# Substitutions in an antibody Fv against an archaeal MIP18 family-like protein

The target was an archaeal protein containing a MIP18 family-like domain, and the sequence used may represent only one domain of it. The binder was an antibody Fv, composed of heavy and light variable domains.

Target sequence: MSEASSAIHRTVARTLRKRKDPHGKSITDPAVLKGVEIDDAGIVELWIRPSNPHCPCCLDDLIDLRGVLKKQRGILACHIEVVGIPQSDRWTAAVNE

Starting design: VH: QVQLVQSGAEVKKPGASVKVSCKASGYTFTDYYMHWVRQAPGQGLEWMGYINANSGGTSYHQNFKDRVTMTRDTSISTAYMELSRLRSDDTAVYYCARDLSADDGNVGMDIWGQGTTVTVSS VL: DIVMSQSPSSLSASVGDRVTITCKSSQSLRSSVNGVNPVAWYQQKPGKSPKLLIYWAFIRASGVPDRFSGSGSGTDFTLTISSLQPEDFATYYCQQNLDGITFGQGTKLEIK

Here is the predicted structure of the unmutated complex.
Amino acid sequence: MSEASSAIHRTVARTLRKRKDPHGKSITDPAVLKGVEIDDAGIVELWIRPSNPHCPCCLDDLIDLRGVLKKQRGILACHIEVVGIPQSDRWTAAVNE
Amino acid sequence: QVQLVQSGAEVKKPGASVKVSCKASGYTFTDYYMHWVRQAPGQGLEWMGYINANSGGTSYHQNFKDRVTMTRDTSISTAYMELSRLRSDDTAVYYCARDLSADDGNVGMDIWGQGTTVTVSS
Amino acid sequence: DIVMSQSPSSLSASVGDRVTITCKSSQSLRSSVNGVNPVAWYQQKPGKSPKLLIYWAFIRASGVPDRFSGSGSGTDFTLTISSLQPEDFATYYCQQNLDGITFGQGTKLEIK
Repeated sequence: MSEASSAIHRTVARTLRKRKDPHGKSITDPAVLKGVEIDDAGIVELWIRPSNPHCPCCLDDLIDLRGVLKKQRGILACHIEVVGIPQSDRWTAAVNE
Repeated sequence: QVQLVQSGAEVKKPGASVKVSCKASGYTFTDYYMHWVRQAPGQGLEWMGYINANSGGTSYHQNFKDRVTMTRDTSISTAYMELSRLRSDDTAVYYCARDLSADDGNVGMDIWGQGTTVTVSS
Repeated sequence: DIVMSQSPSSLSASVGDRVTITCKSSQSLRSSVNGVNPVAWYQQKPGKSPKLLIYWAFIRASGVPDRFSGSGSGTDFTLTISSLQPEDFATYYCQQNLDGITFGQGTKLEIK
């Protein structure tokens, strides 16, 4: 494993570890964070079930999270797939626009 | 070519001390915590403690706190573990291992040294 | 110490088999601060150093083949190898890092 790849894993872990959503739920809670994939090129994919599927603040928080991750050294792109709620496709489109 | 290279095998008598070195290369040494883990013959892994390579701060498992000292020299990217008052049941392979975390040493040990065999016999 | 109890202690399987190894903790590993499950899985081949496979219960380390996956939360955690390969002959360890660090006793996987 290259040092660049290790550094990306470290950066994602640090960013997510202490982050809470607007309702105080940790982003790293297994009920919220359903999946993570990180490739060698620096493409980060997250699968997230928002803690409140009817809250615009949760959508805004995911937009912010993606922005924060995209700014990190070594991260080329970030995609957040919203899962497990009604209209998840619309949320996914809005988060990744 | 991230790697951890440890010092060679040691044979010691009960009551002696051993100091094992672990030289890091291919990454920024002070960005990661360093663990020490041992494995007695035919047995599982036993965590001994860690050192924050940046600050020099340590945390030791209760079973070793009275006998172990972990240090590092940032100028040569090297961590050290010294175990004193050796007993025959300290015979084991001793590993250094880098943790992914920079903040608390508690994510996962992604790079391991090759191990140093320490044999304690009378 | 938080005890990590692995099962089975050993098993034999054929190439292509799906293999599941479990680890149970003596108390819940869910962090109230971060929400993570601080569990890692390691592979160790005879005469070699351990290799990190999985951390935070389900995140694959870089370079680990897709056939390895982790799951679980709270007290019950699993490592799954979806299609066993000859190079997967090894001993596997779970590890918690919520309060100090403890390893499971290991599971020796033998190829039939």

The modelled site had three parts. The N-terminus and the helix after it presented Met1, Glu3, Ser6, His9 and Ala13, together with the basic Arg10, Arg14 and Arg17. A loop continued from Lys18 through Thr28 and Asp29 to Leu33, and a strand ran from Lys34 to Asp39.

Binder residues carry the prefix H: or L: for the heavy or light chain, and unprefixed residues belong to the target. Numbering is sequential along each chain and follows no antibody scheme. All structures and effects described here were computed, and none was confirmed by experiment. Each trial was made on the running best and compared with it.

## The CDR-L1 and CDR-H3 loops

The first trial combined L:Leu29Pro and L:Val36Ser in CDR-L1. The starting design could not be placed reliably on the target, so neither original residue had assignable contacts. Predicted affinity fell, and the pair was discarded. The variant also lacked a dependable binding mode, which left no structural basis for blaming either substitution.

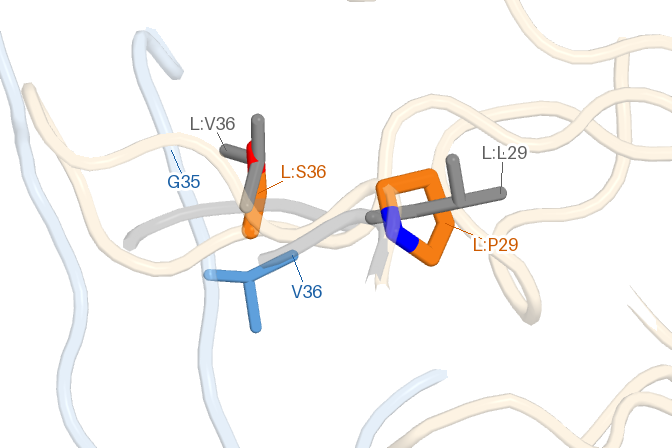
L:Leu29Pro and L:Val36Ser near target Gly35 and Val36, with the old binder laid onto the new pose, old side chains in gray, new ones in orange and target residues in blue. Throughout, dashed lines are the polar contacts of just the one model drawn; the text follows the consensus of the predictions, so the two can differ.

H:Ser101Trp placed a large aromatic ring in CDR-H3, at a serine whose partners were likewise unknown. The substitution was expected to hurt, and the starting design remained the running best. The loop may have accommodated the bulk poorly, but the placement was again too uncertain to show this.

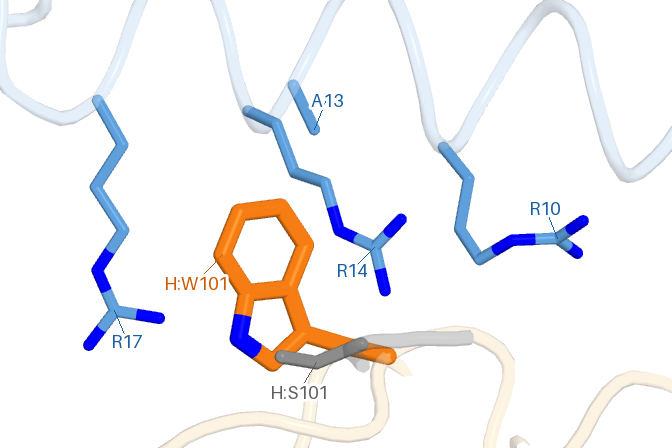
H:Ser101Trp with target Arg10, Ala13, Arg14 and Arg17.

In the same loop, H:Val107Leu added one carbon to an aliphatic residue with no established contacts. Computed binding went up, and the variant became the running best. The complex now had a well-defined arrangement, in which H:Leu107 rested against Ala13. An alanine leaves room on a helix surface for a nonpolar partner, and leucine probably reached this spot better than the shorter valine.

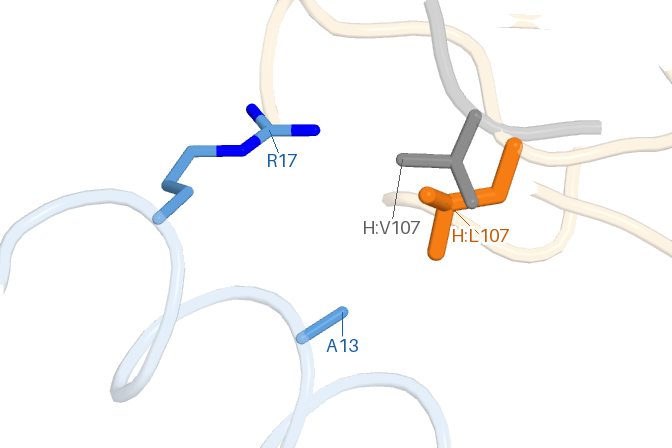
H:Val107Leu with target Ala13 and Arg17.

## Around the target loop and His9

L:Arg30Pro was tested together with L:Tyr55Leu. The CDR-L1 arginine had formed a salt bridge with Asp29, while the framework tyrosine lay against His9 and hydrogen-bonded to it. Predicted affinity fell sharply, and neither substitution was kept. No reliable pose remained. The pair removed a charge and an aromatic hydrogen-bonding group, and proline also constrains the backbone, but these possible causes could not be separated.

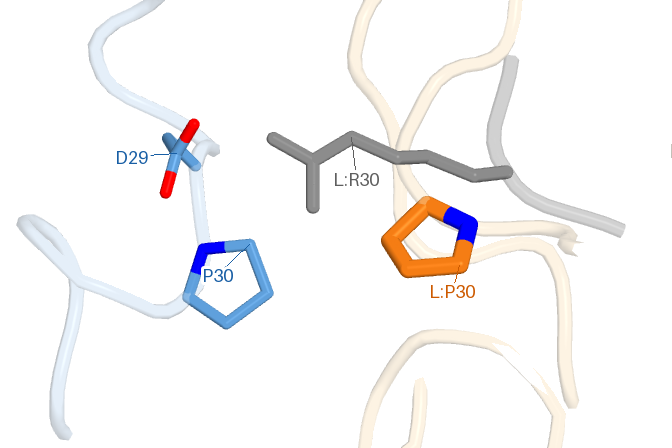
L:Arg30Pro with target Asp29 and Pro30.

The next trial paired L:Asn34His with L:Ser62Asn. L:Asn34 had leaned on Arg17 and bonded through its backbone to Thr28. L:Ser62, in CDR-L2, had touched Met1 and formed hydrogen bonds with His9 and the backbone of Ile38. The combination was predicted to destabilize the complex severely and was dropped. The binder could no longer be positioned with confidence. Both replacements were larger, so crowding at either site was plausible.

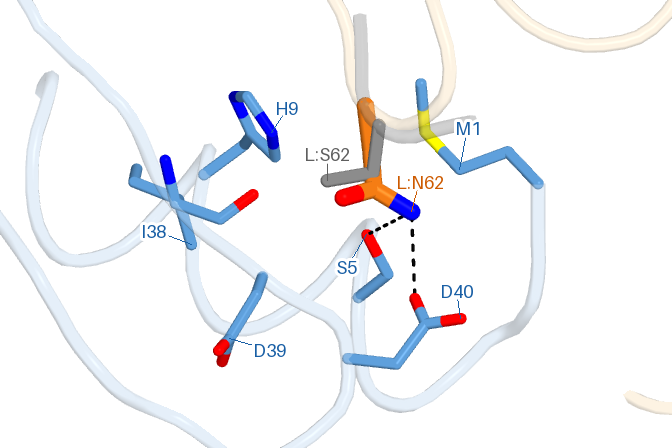
L:Ser62Asn with target Met1, Ser5, His9, Ile38, Asp39 and Asp40.

L:Ser62Tyr altered the same serine, this time alongside H:Leu100His, at a CDR-H3 leucine that had contacted Met1, Ser6 and His9. Computed binding went down steeply, leaving the running best unchanged. The variant had no trustworthy arrangement. Its loss was consistent with a need for a small residue at L:62, although the added polarity at H:100 could also have been responsible.

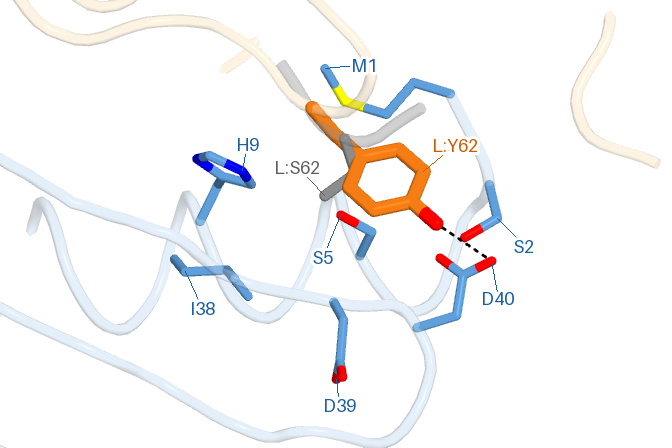
L:Ser62Tyr among target residues including Met1, His9 and Ile38.

L:Asn34Arg changed only the asparagine adjoining Arg17 and Thr28. It was expected to hurt greatly and was not retained. The pose became uncertain, so the cause could only be inferred: a long cationic side chain beside Arg17 may have brought both crowding and repulsion. Limited space would also fit the earlier result with histidine.

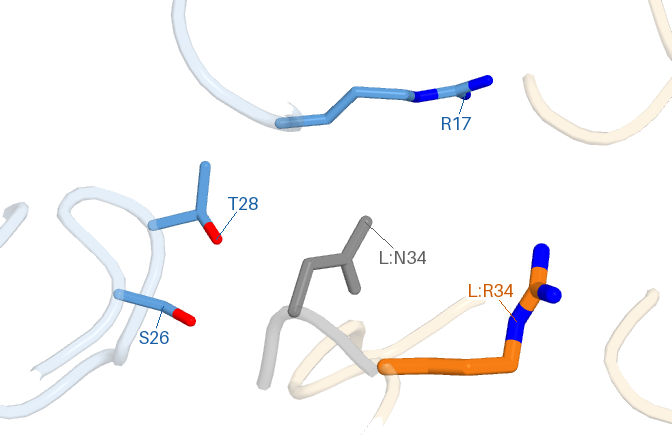
L:Asn34Arg with target Arg17, Ser26 and Thr28, the variant laid onto the earlier design's pose.

At the neighbouring position, L:Val33Asp replaced a valine whose backbone had hydrogen-bonded to Lys20. Predicted affinity rose markedly, and the substitution joined H:Leu107 in the running best. The aspartate only grazed Lys20 and Ser26. Elsewhere, L:Ser62 gained a backbone hydrogen bond to His9, while contacts lapsed between H:Tyr27 and Glu3, H:Arg98 and Ser6, and H:Leu100 and His9. These changes did not explain so large a gain. An exposed carboxylate may simply have suited the basic surroundings better than a hydrophobic group.

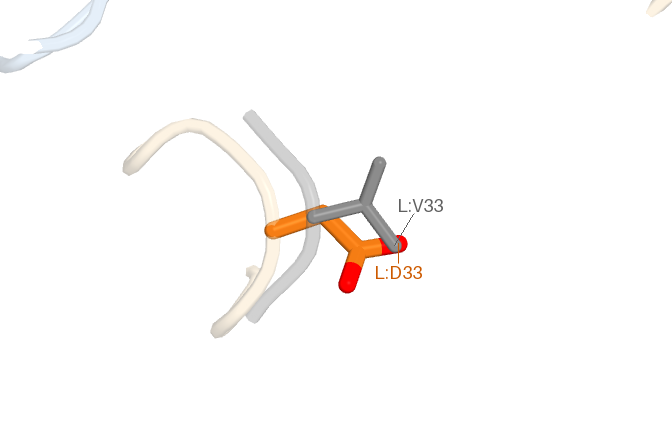
L:Val33Asp, with no target residue near enough to be drawn.

## The target strand and its surroundings

L:Phe58Met exchanged a CDR-L2 ring that had covered Leu33 and Gly35 for a flexible chain. The change was predicted to destabilize the complex strongly and was rejected. Methionine still reached Leu33 but not Gly35. L:Ser62 lost its bond to Ile38 and its backbone bond to His9, and H:Asp103 lost a salt bridge with Arg17, although hydrogen bonds appeared from L:Ser62 to Ser5 and from L:Asp33 to Lys20. Glycine leaves the strand backbone exposed, and a flat ring probably covered it better.

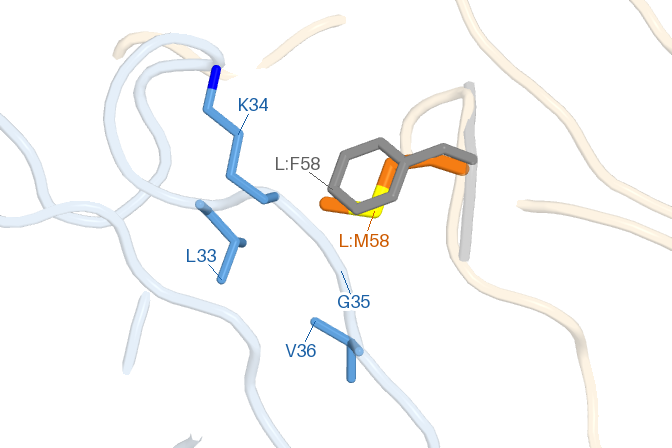
L:Phe58Met with target Leu33, Lys34, Gly35 and Val36.

H:Asn106Pro and L:Ala61Leu were introduced together. The CDR-H3 asparagine had made no persistent contact with the target, and the CDR-L2 alanine had touched Met1. Computed binding went up, and both were carried forward. L:Leu61 reached His9 as well as Met1, whereas H:Pro106 still had no steady partner. H:Tyr27 and H:Arg98 recovered their contacts with Glu3 and Ser6, H:Asp110 replaced H:Leu100 against Met1, and H:Asp103 gave up its bridge to Arg17. Leucine may have filled a gap and proline may have stiffened the loop, but neither was tested alone.

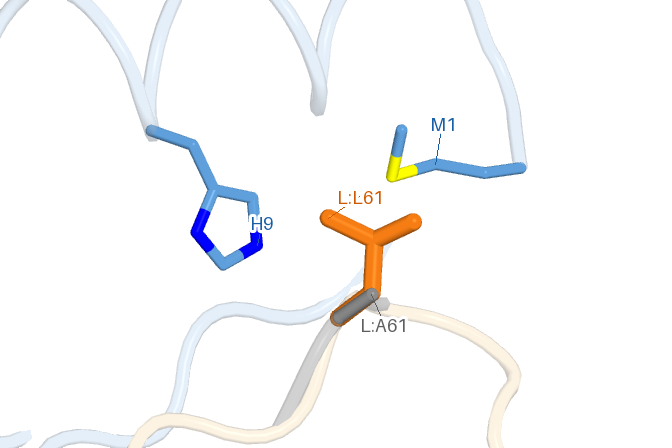
L:Ala61Leu with target Met1 and His9.

L:Arg30Lys substituted another cation for the arginine paired with Asp29. Predicted affinity was essentially unchanged, and the running best kept arginine. Lysine only brushed Asp29 and Pro30, suggesting that this salt bridge was dispensable, at least while a positive charge remained nearby. The earlier loss with L:Arg30Pro and L:Tyr55Leu therefore probably involved more than the bridge.

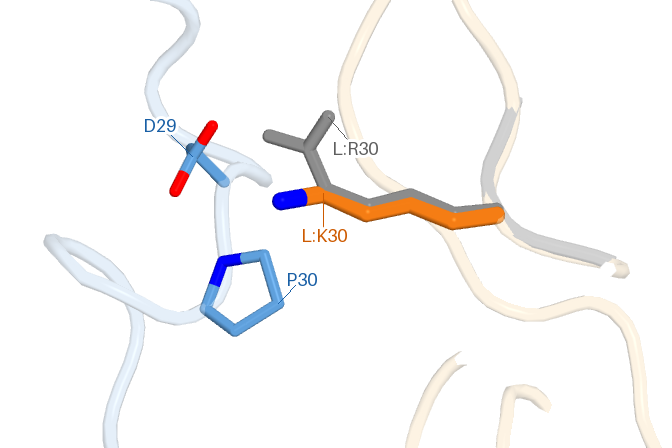
L:Arg30Lys with target Asp29 and Pro30.

L:Arg60Asn put a short neutral amide in place of the CDR-L2 arginine that had formed a salt bridge with Glu37. Computed binding went down substantially, and the variant was set aside. Asparagine made only glancing contact with His9. L:Phe58 slipped from Gly35, L:Leu61 left His9, and L:Asn34 lost a backbone bond with Asp29 while settling against Arg17. The charge pair seemed to help hold the light chain in register along the strand.

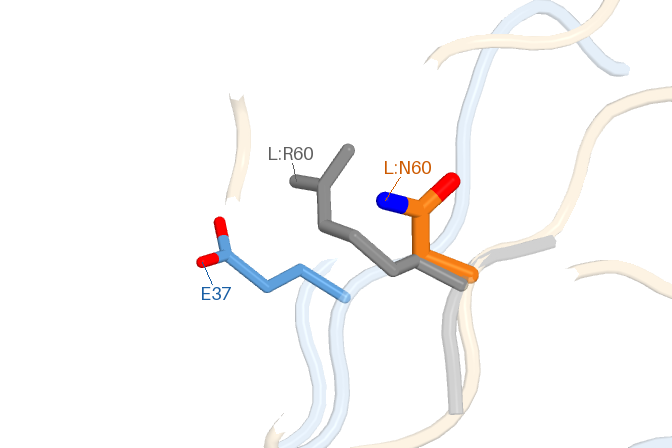
L:Arg60Asn with target Glu37.

## The helix face and the adjoining strand

H:Asp110Leu was combined with L:Tyr55Gln. The CDR-H3 aspartate had touched Met1 and hydrogen-bonded to Ser6, and the tyrosine had engaged His9. The pair was expected to hurt severely and was not adopted. No dependable placement emerged. A leucine side chain cannot bond to Ser6, and glutamine offers His9 no ring. Both trials that removed L:Tyr55 gave large predicted losses, but each included a second substitution.

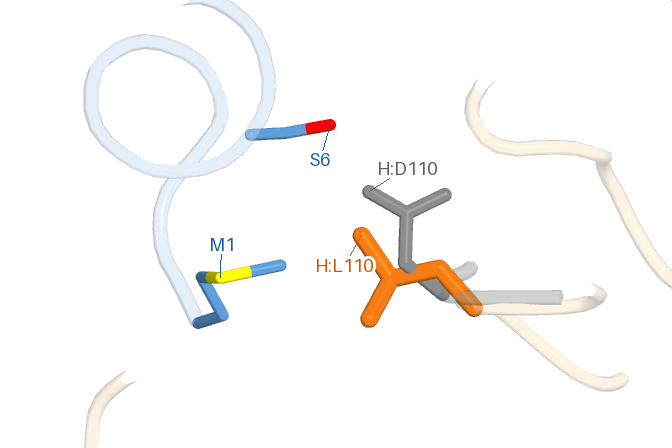
H:Asp110Leu with target Met1 and Ser6.

H:Leu100Asp introduced an acid where leucine now lay against Ser6. Predicted affinity fell, so leucine stayed. The aspartate formed a salt bridge with Arg10, as did H:Asp99, and H:Ala102 met Arg17. However, H:Arg98 came close to the like-charged Arg10 and lost its bond to Ser6, while H:Tyr27 and H:Tyr32 both released Glu3. The new charge pairs apparently did not repay the disruption at the start of the helix.

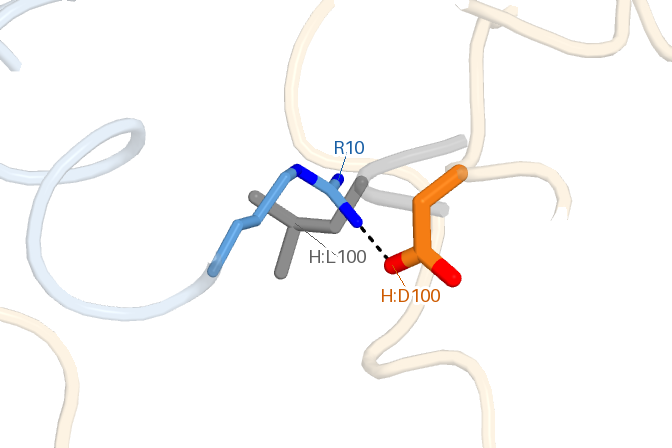
H:Leu100Asp with target Arg10, the old binder laid onto the new pose.

H:Asp103Glu lengthened an acid that had been paired with Arg14. Computed binding held about level, and aspartate was retained. Glutamate preserved the bridge and added packing against Arg14, and H:Asp104 gained a bridge to Lys18. The flexible arginine could presumably meet either acid, and the additional contacts brought no clear benefit.

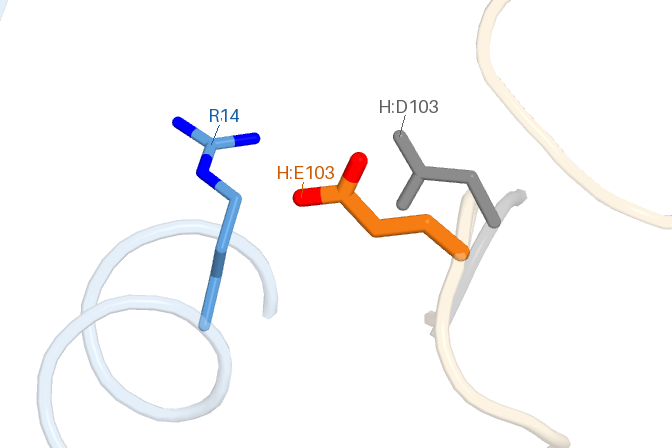
H:Asp103Glu with target Arg14.

H:Asp104Lys reversed the charge of the adjacent residue, which had bridged to Arg14 and held Arg17 through packing and a backbone hydrogen bond. The substitution was predicted to destabilize the complex and was discarded. Lysine kept both Arg17 contacts and touched Lys18, but the salt bridge was gone. H:Asp103 gained a backbone bond to Arg17, and L:Leu61 lost His9. Placing a cation among the target's basic residues was the likely cost.

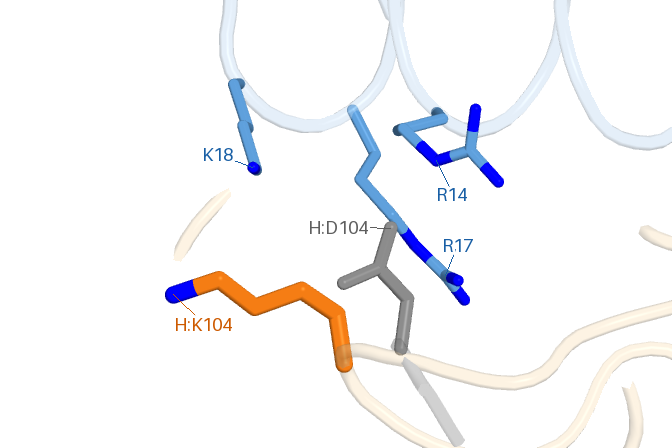
H:Asp104Lys with target Arg14, Arg17 and Lys18.

L:Arg60Leu replaced the partner of Glu37 with a hydrophobic residue. Predicted affinity fell by a wide margin, and the running best stood. The binder adopted a different pose, with the leucine against Arg17 on the helix. Because polar and nonpolar replacements both fared so poorly, the charge and reach of arginine were probably what this position required.

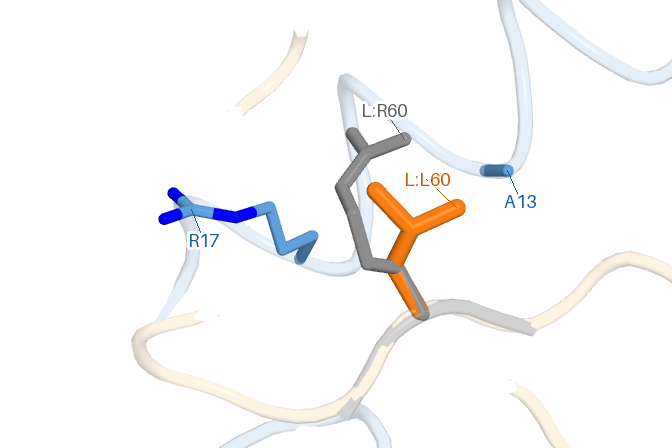
L:Arg60Leu with target Ala13 and Arg17, the old binder laid onto the new pose.

## The interface as a whole

The best design of the series differed from the start by H:Asn106Pro, H:Val107Leu, L:Val33Asp and L:Ala61Leu. Its predicted affinity was far higher, and its interface was modelled with confidence.

Final design: VH: QVQLVQSGAEVKKPGASVKVSCKASGYTFTDYYMHWVRQAPGQGLEWMGYINANSGGTSYHQNFKDRVTMTRDTSISTAYMELSRLRSDDTAVYYCARDLSADDGPLGMDIWGQGTTVTVSS VL: DIVMSQSPSSLSASVGDRVTITCKSSQSLRSSDNGVNPVAWYQQKPGKSPKLLIYWAFIRLSGVPDRFSGSGSGTDFTLTISSLQPEDFATYYCQQNLDGITFGQGTKLEIK

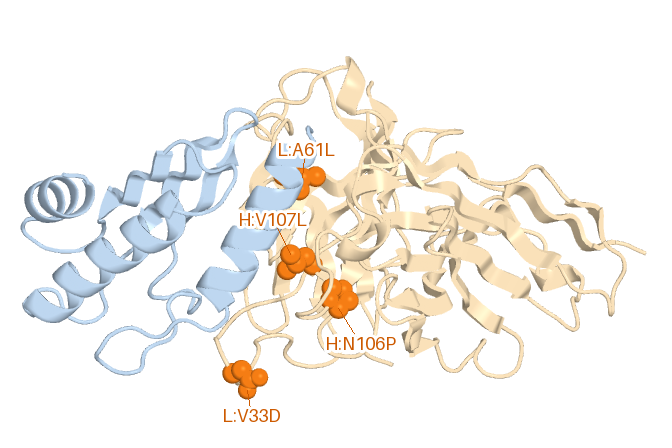
The whole final complex, with the target in pale blue, the binder in pale orange and the side chains that differ from the start as orange spheres.

Along the target strand, the predictions favored an aromatic ring at L:58 over Leu33 and Gly35, and an arginine at L:60 opposite Glu37. Single substitutions at either position carried large computed penalties. At the target loop, they favored aspartate over valine at L:33 and a compact, neutral asparagine at L:34, while L:30 accepted arginine or lysine.

Along the helix, they favored leucine at H:107 against Ala13, leucine at H:100 beside Ser6, and acids facing Arg14, with aspartate at H:104 and either acid at H:103. Around Met1, Ser6 and His9, the preferred set was L:Tyr55, L:Leu61, a small L:Ser62 and H:Asp110. Support for that set, as for H:Pro106, came only from paired substitutions.

The predictions argued against positive charge at L:34 or H:104, near the target's arginines, and against neutralizing L:60, removing the ring at L:58 or placing tryptophan at H:101. They also disfavored an acid at H:100, where new salt bridges came at the expense of existing contacts with Glu3 and Ser6.